The site addressed here, on a CCHC-type domain-containing protein from Rhipicephalus microplus, posed a problem of mixed chemistry. Several arginines and a lysine offered charged partners, while nearby strand and loop residues offered nonpolar surface. A 73-residue helical minibinder had to cover the latter without burying charges unpaired.

Target sequence: MTIRIPARRNPHVRFSGVDPDLGPEEFLRLLDERNPTLQIGVDISKVKVTFRERGGTKAYVVEVDPEAFRRIMASPRLSVGWTMVHASEDLHVPTCTFCASYGHGRSSCPTAADPTKAVCTKCGAEGHVGAACPVRMGDATVCCAACRRVGLEAVGHPTGFSGCPLLQEKVARLRARTHYGGA

Starting binder: GEDLEELAKEYAKKLENAESEEEAYVIVLDFLSAIADNDEDIIREVIEKVLDNIEDDDIFYNVEYELAYYLYQ

This is the structural model for those sequences.
Amino acid sequence: MTIRIPARRNPHVRFSGVDPDLGPEEFLRLLDERNPTLQIGVDISKVKVTFRERGGTKAYVVEVDPEAFRRIMASPRLSVGWTMVHASEDLHVPTCTFCASYGHGRSSCPTAADPTKAVCTKCGAEGHVGAACPVRMGDATVCCAACRRVGLEAVGHPTGFSGCPLLQEKVARLRARTHYGGA
Amino acid sequence: GEDLEELAKEYAKKLENAESEEEAYVIVLDFLSAIADNDEDIIREVIEKVLDNIEDDDIFYNVEYELAYYLYQ
Repeated sequence: MTIRIPARRNPHVRFSGVDPDLGPEEFLRLLDERNPTLQIGVDISKVKVTFRERGGTKAYVVEVDPEAFRRIMASPRLSVGWTMVHASEDLHVPTCTFCASYGHGRSSCPTAADPTKAVCTKCGAEGHVGAACPVRMGDATVCCAACRRVGLEAVGHPTGFSGCPLLQEKVARLRARTHYGGA
Repeated sequence: GEDLEELAKEYAKKLENAESEEEAYVIVLDFLSAIADNDEDIIREVIEKVLDNIEDDDIFYNVEYELAYYLYQ
């Protein structure tokens, strides 16, 4: 039996306001070139997520080393090409729309191959997904299956709700395992 | 196809009519559960069509964030 300790993760930065014509590799190169004091380390930084934004710009979520993160957050308005980008920390915990669990998305869900194993994010019932559920916000039958599984207060909120106590715990654990460096 | 366009317009309208951020988020999860059994290219197309039909800036930013993460999970 092997005891596994969760790996520490590098911090993630959301850069918003990016020129839509800048692909992820060119974005990282220009970010580094125009802001050399960040020492971003383009060979070790990884674009994880791309977002479209209103008005035609885009955002990137980038995994960076801890020291680069600290430098970025100290001065989060940065010139990249012809635009100013803004940096903020990204902390995201996925919600599975098939099984109403946190920590993986539908595509990685271990039970998604069997449709009878669906768990509704709205009412917590087995056998259907939220799209097939008539329950509406404010209904007395709203129930978070994720909270119910672990004995937390589950009635009155859906799985994935920003106020969900289990989701908030998962985000706090993600932050706790993030290596911010320093001291 | 045309069915995907109609689906995208239906969910964009539901999102625009949401009375709270909590309701909008539930509509996003419902949308994702409705399209899950499609090929990834189709999912990307439908997501882009939903975003194209959202006019409210606050709804757009919240919805876009969750939809983008779905594509990378």

All structures were models, and the verdict on each swap's effect on binding came from computation rather than measurement. Initially, binder helix 2 lay against target loops around Lys122 and Gly160, helix 3 and the following loop met Arg52 and Arg54, and helix 4 ran along the strand bearing Phe51. Each round was compared with the working design, the best so far.

## Round 1: E66S/Q73R

E66S/Q73R was inferior by the score. Binder Glu66 in helix 4 had grazed target His92, while terminal Gln73 had packed on Pro94 and made a backbone hydrogen bond to Ser107. The variant could not be placed reliably, so neither swap could be singled out.

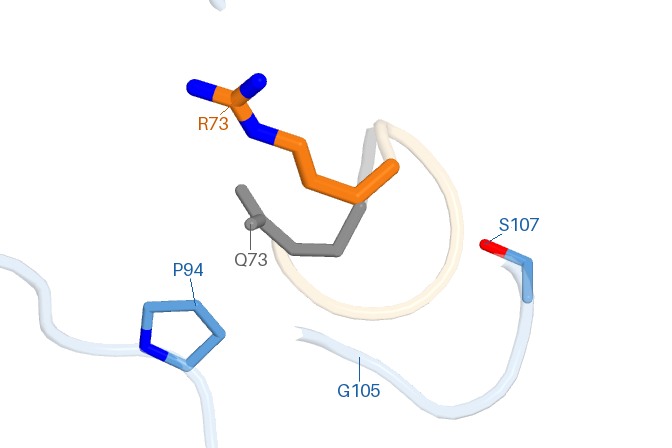
Q73R near target Pro94, Gly105 and Ser107, with the old side chain gray, the new one orange and target residues blue. Throughout, dashed lines are the polar contacts of just the one model drawn; the text follows the consensus of the predictions, so the two can differ.

## Round 2: E48W

The score rated E48W inferior. Binder Glu48 in helix 3 had formed a salt bridge with target Arg52, and the tryptophan variant had no dependable pose. A bulky ring probably suited this position less than a polar arginine partner.

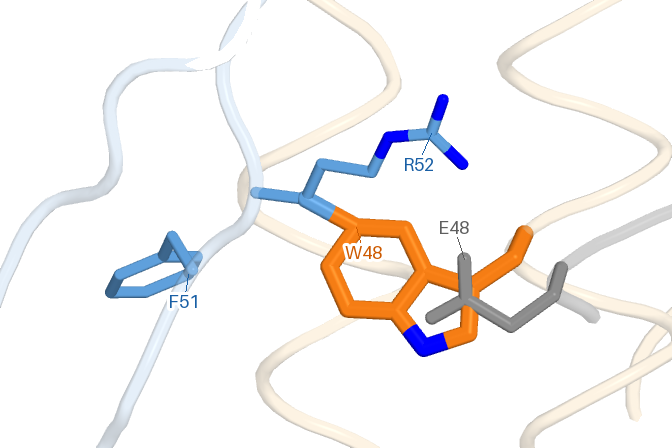
E48W beside target Phe51 and Arg52.

## Round 3: Y61L/Y69R

Y61L/Y69R proved inferior and was discarded. In helix 4, binder Tyr61 had only brushed target Arg54, whereas Tyr69 had covered Val49, Phe51, Asp90 and His92 and hydrogen-bonded to Asp90. No trustworthy pose emerged. Losing Tyr69 was a plausible cause, though not an isolated one.

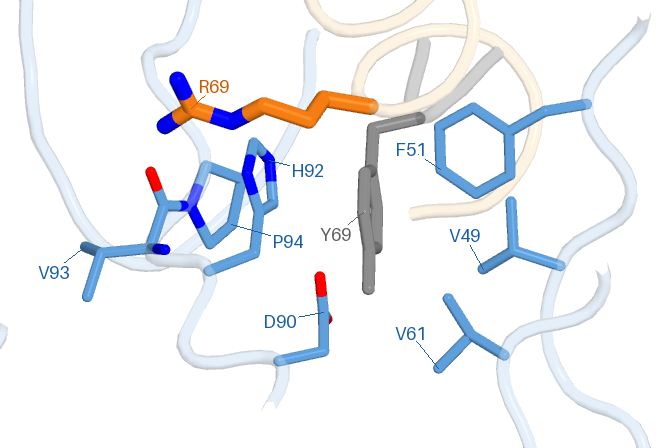
Y69R, laid onto the earlier design's pose, near target Val49, Phe51, Asp90 and His92.

## Round 4: E48N/E64A

E48N/E64A was far superior by the score and became the working design. Binder Asn48 replaced the salt bridge to target Arg52 with a hydrogen bond. Glu64 in helix 4 had paired with Arg14, packed on Phe51 and Arg52, and bonded to the Arg52 backbone; alanine scarcely reached the strand.

Binder Tyr61 now packed on Phe51 and Tyr65 on Arg14, while Tyr69 left Phe51. Removing a carboxylate from beside an aromatic ring may have allowed better packing, but the swaps were not separated.

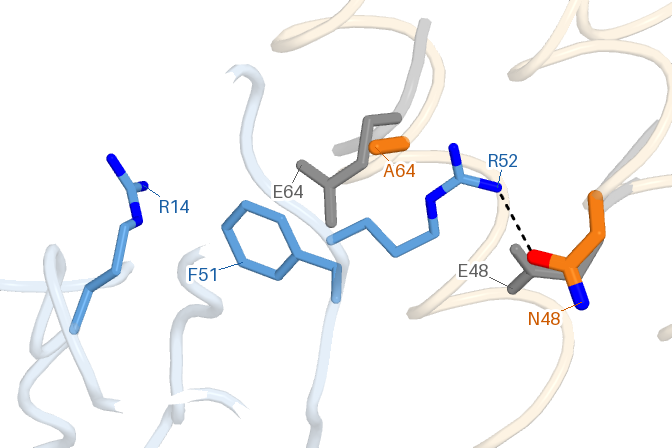
E64A and E48N with target Arg14, Phe51 and Arg52.

## Round 5: F60Y/Y72A

F60Y/Y72A scored as superior and was carried forward. In helix 4, binder Tyr60 kept the phenylalanine's packing on target Arg52, Glu53 and Arg54 and added a hydrogen bond to Arg52. Ala72 largely surrendered the tyrosine's contact with Val49 and Thr50, and Leu29 gained Thr95. The added hydroxyl suited its polar surroundings, although either swap could have supplied the gain.

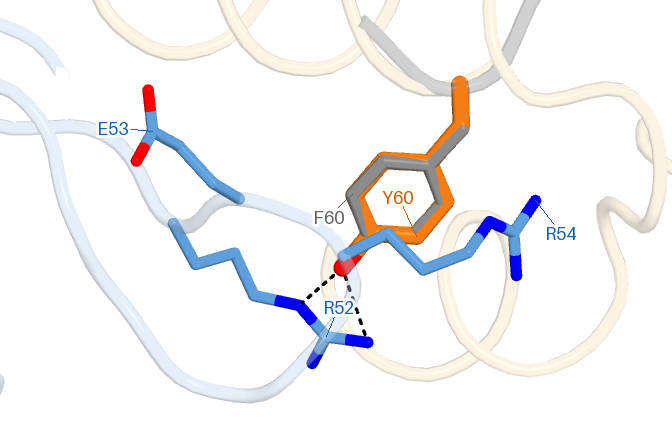
F60Y against target Arg52, Glu53 and Arg54.

## Round 6: A34M

A34M gave an inferior score. In helix 2, methionine packed on target Ala131, which binder Ala34 had barely reached. However, binder Tyr25 lost its hydrogen bond to Thr95, Asp30 its packing on Lys122, and Ser33 its packing on Val129. The extra bulk may have displaced the helix.

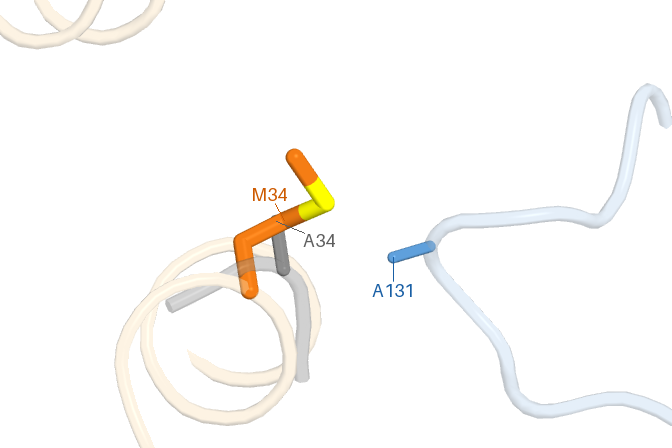
A34M beside target Ala131.

## Round 7: D57E/Y70V

With D57E/Y70V, the design was far inferior. Binder Asp57, at the start of helix 4, had formed a salt bridge with target Arg54; glutamate merely packed there. Val70 lost the tyrosine's faint contact with Arg106. Ala64 gained Phe51, but Tyr25 and Asp30 lost contacts. The longer acid may have misplaced its charge, though Y70V could also have contributed.

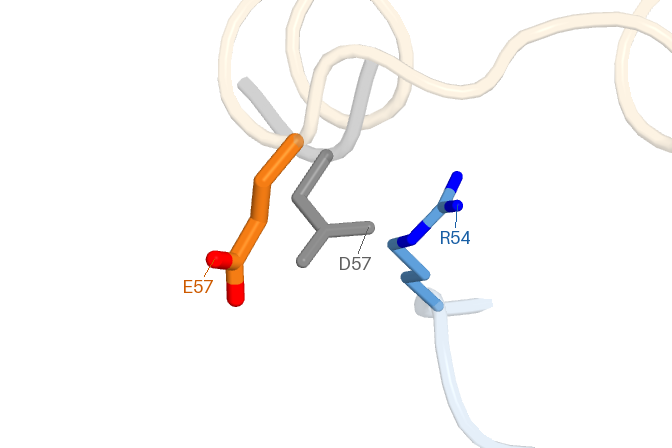
D57E beside target Arg54.

## Round 8: L51Q

By the score, L51Q was inferior. Binder residue 51 in helix 3 still packed on target Arg52, but Asn48 lost its hydrogen bond there, and Tyr25 and Leu29 left Thr95. Leucine probably supported the arginine's aliphatic stem better than a polar amide did.

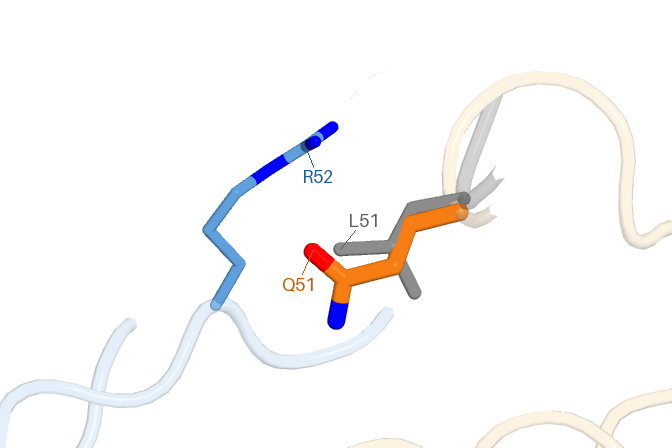
L51Q against target Arg52.

## Round 9: L29Y/Q73I

L29Y/Q73I left the score about unchanged and was not kept. In helix 2, binder Tyr29 retained leucine's contacts with target Thr95 and Thr97 and reached Gly160, while Tyr25 lost Thr95 and Gly160. Ile73 turned glancing contacts into packing on Pro94 and Gly105 and a backbone bond to Ser107. Gains and losses apparently balanced.

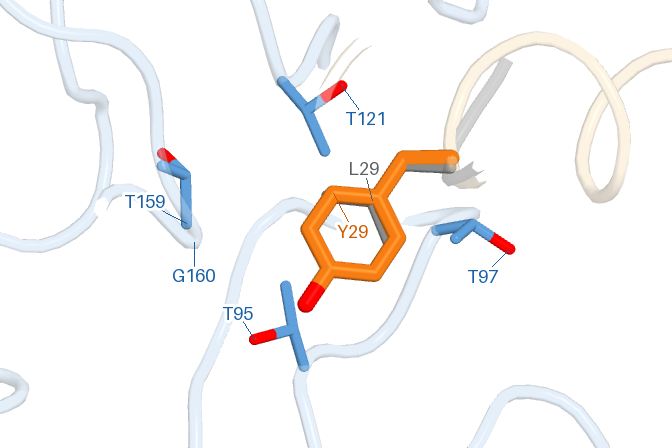
L29Y near target Thr95, Thr97 and Gly160.

## Round 10: N48D/Y65S

N48D/Y65S was comparable to the working design, which stood. Binder Asp48 restored a salt bridge to target Arg52. In helix 4, Ser65 kept the tyrosine's Arg14 hydrogen bond and Phe51 packing but abandoned Asp90 and His92. Tyr61 shifted from Phe51 to Arg14 and Tyr69 returned to Phe51, perhaps compensating.

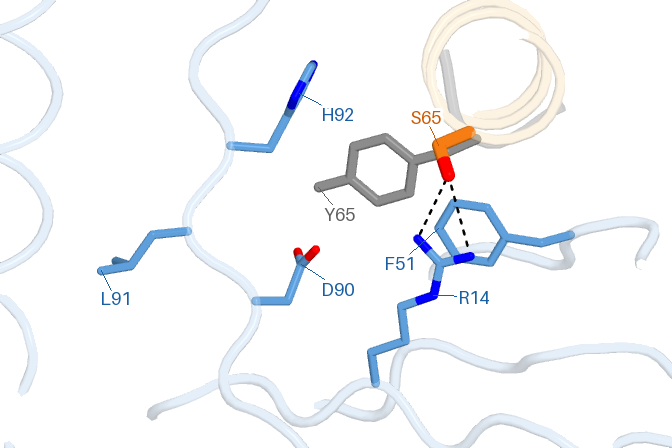
Y65S among target Arg14, Phe51, Asp90 and His92.

## Round 11: Y25L

Y25L made no appreciable difference and was not adopted. Binder Tyr25 in helix 2 had hydrogen-bonded to target Thr95 and packed on Gly160; leucine made no lasting contact. Gln73 gained a bond to the Arg106 backbone. The tyrosine thus appeared dispensable, making its lost bond a weak explanation for earlier setbacks.

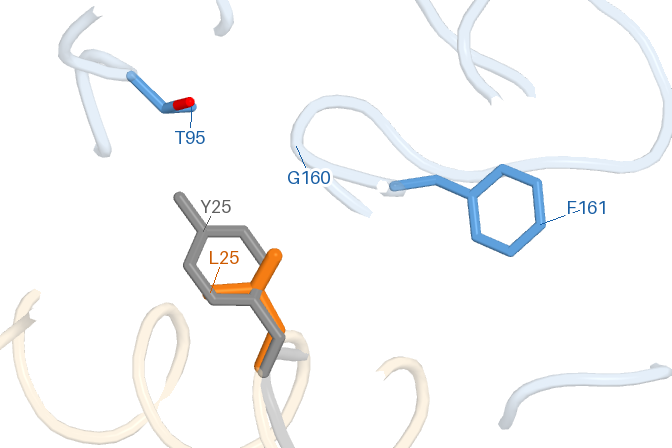
Y25L near target Thr95, Gly160 and Phe161.

## Round 12: A68G

A68G emerged superior by the score and entered the working design. Binder Ala68 in helix 4 had packed on target Phe51, whereas glycine only skimmed Val49, Thr50 and Phe51. Ala72 gained packing on Val49 and Asn48 a backbone bond to Arg52, while Tyr25 and Leu29 left Thr95. Removing the methyl group may have let the helix settle against the strand, outweighing glycine's usual cost to helical stability.

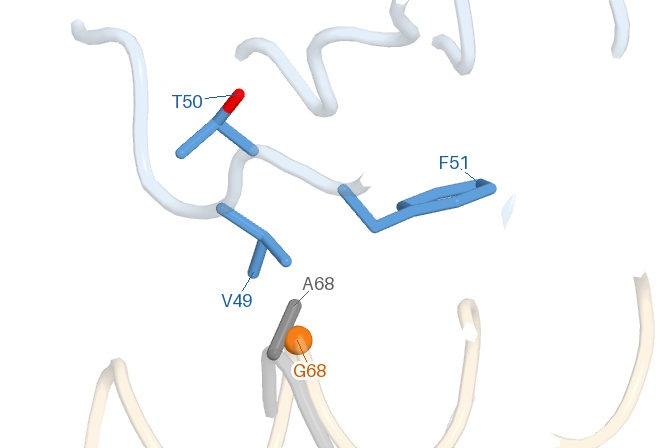
A68G facing target Val49, Thr50 and Phe51.

## Round 13: D56S

The score was essentially indifferent to D56S, which was set aside. This binder loop residue bonded to target Arg54 through its backbone both before and after, which probably explained the tolerance. Tyr25 regained Thr95 and Leu29 reached Thr121 without evident benefit.

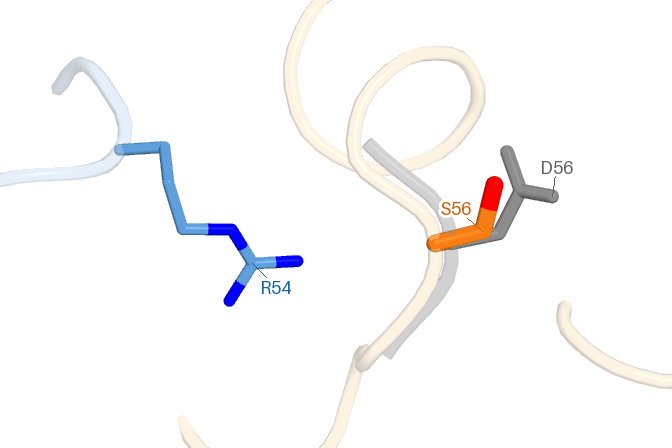
D56S beside target Arg54.

## Round 14: L29M/L51Q

L29M/L51Q scored as far inferior. Binder Met29 added target Thr95 to leucine's Thr97 contact, but Gln51 barely reached Arg52. Despite some new packing, hydrogen bonds from Tyr60 to Arg52 and Tyr65 to Arg14 disappeared, as did Tyr61's contact with Phe51. Round 8 made L51Q the likelier cause, without explaining the larger penalty.

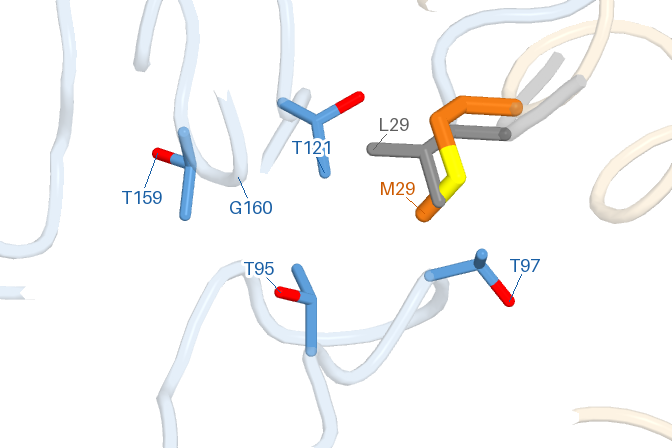
L29M near target Thr95, Thr97 and Thr121.

## Round 15: K13R

K13R was neutral by the score and was not retained. Neither side chain at this position in binder helix 1 made steady contact with the target, and the charge was conserved.

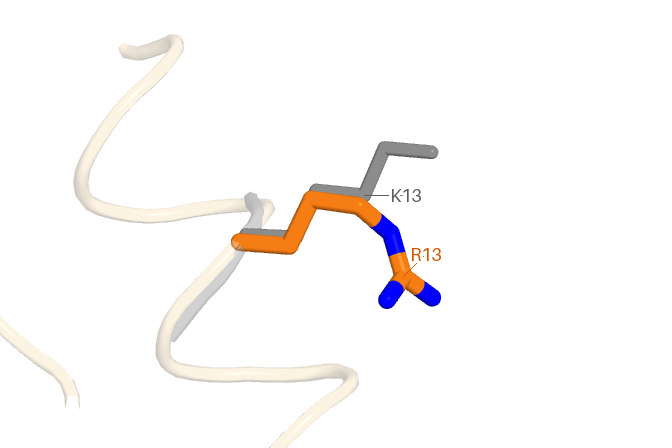
K13R, with no target residue close enough to be drawn.

## Round 16: L29M/Y65S

L29M/Y65S scored about level with the working design and did not replace it. Binder Met29 only grazed target Thr97, where leucine had packed, and Thr121. Ser65 again held Arg14 and Phe51 while releasing Asp90 and His92. New helix 2 contacts with Pro158, Gly160 and Phe161 may have offset these and other losses.

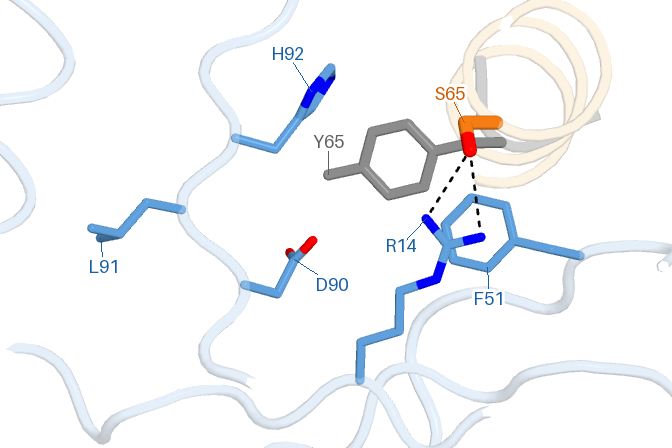
Y65S with target Arg14, Phe51, Asp90 and His92.

## Round 17: E5I/L29M

For E5I/L29M the score was effectively unchanged, and neither swap was kept. Binder position 5 in helix 1 had no stable target contact with either residue. Met29 packed on target Thr97 as leucine had, and Tyr25 regained its Thr95 bond. Methionine therefore seemed acceptable, further implicating L51Q in round 14.

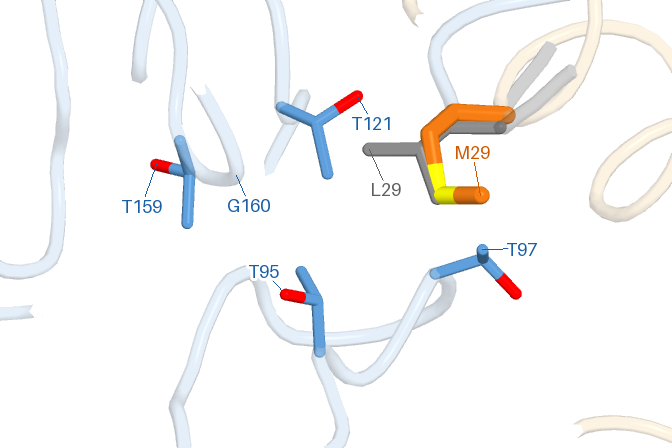
L29M beside target Thr95, Thr97 and Thr121.

## Final design and site preferences

The best design combined E48N, F60Y, E64A, A68G and Y72A. It was far superior to the start by the score, and its interface was predicted with confidence.

Final binder: GEDLEELAKEYAKKLENAESEEEAYVIVLDFLSAIADNDEDIIREVINKVLDNIEDDDIYYNVAYELGYYLAQ

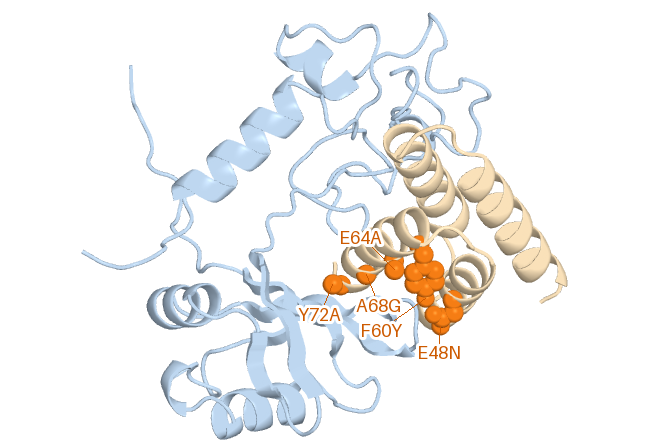
The final complex, with the target pale blue, the binder pale orange and side chains differing from the start as orange spheres.

The predictions favored surrounding target Arg52 with both polar and nonpolar partners: binder Asn48, Asp52 and Tyr60 for its polar groups, and Leu51 for packing. Target Arg54 was held by Asp57 and the backbone of binder residues 54–56. Along the strand from target Val49 to Phe51, the models favored small residues at binder position 68 and, on evidence from paired swaps, at 64 and 72. Tyrosines at 61, 65 and 69 covered target Phe51, Arg14, Asp90 and His92, although Ser65 was tolerated in paired swaps.

Helix 2 and the following loop supplied salt bridges from binder Asp30 to target Lys122 and from Asp37 to Arg106, neither tested directly, while positions 25 and 29 appeared permissive. The predictions argued against bulk at binder positions 34 and 48 and glutamine at 51 and, less certainly, against lengthening Asp57 or replacing Tyr69 with arginine.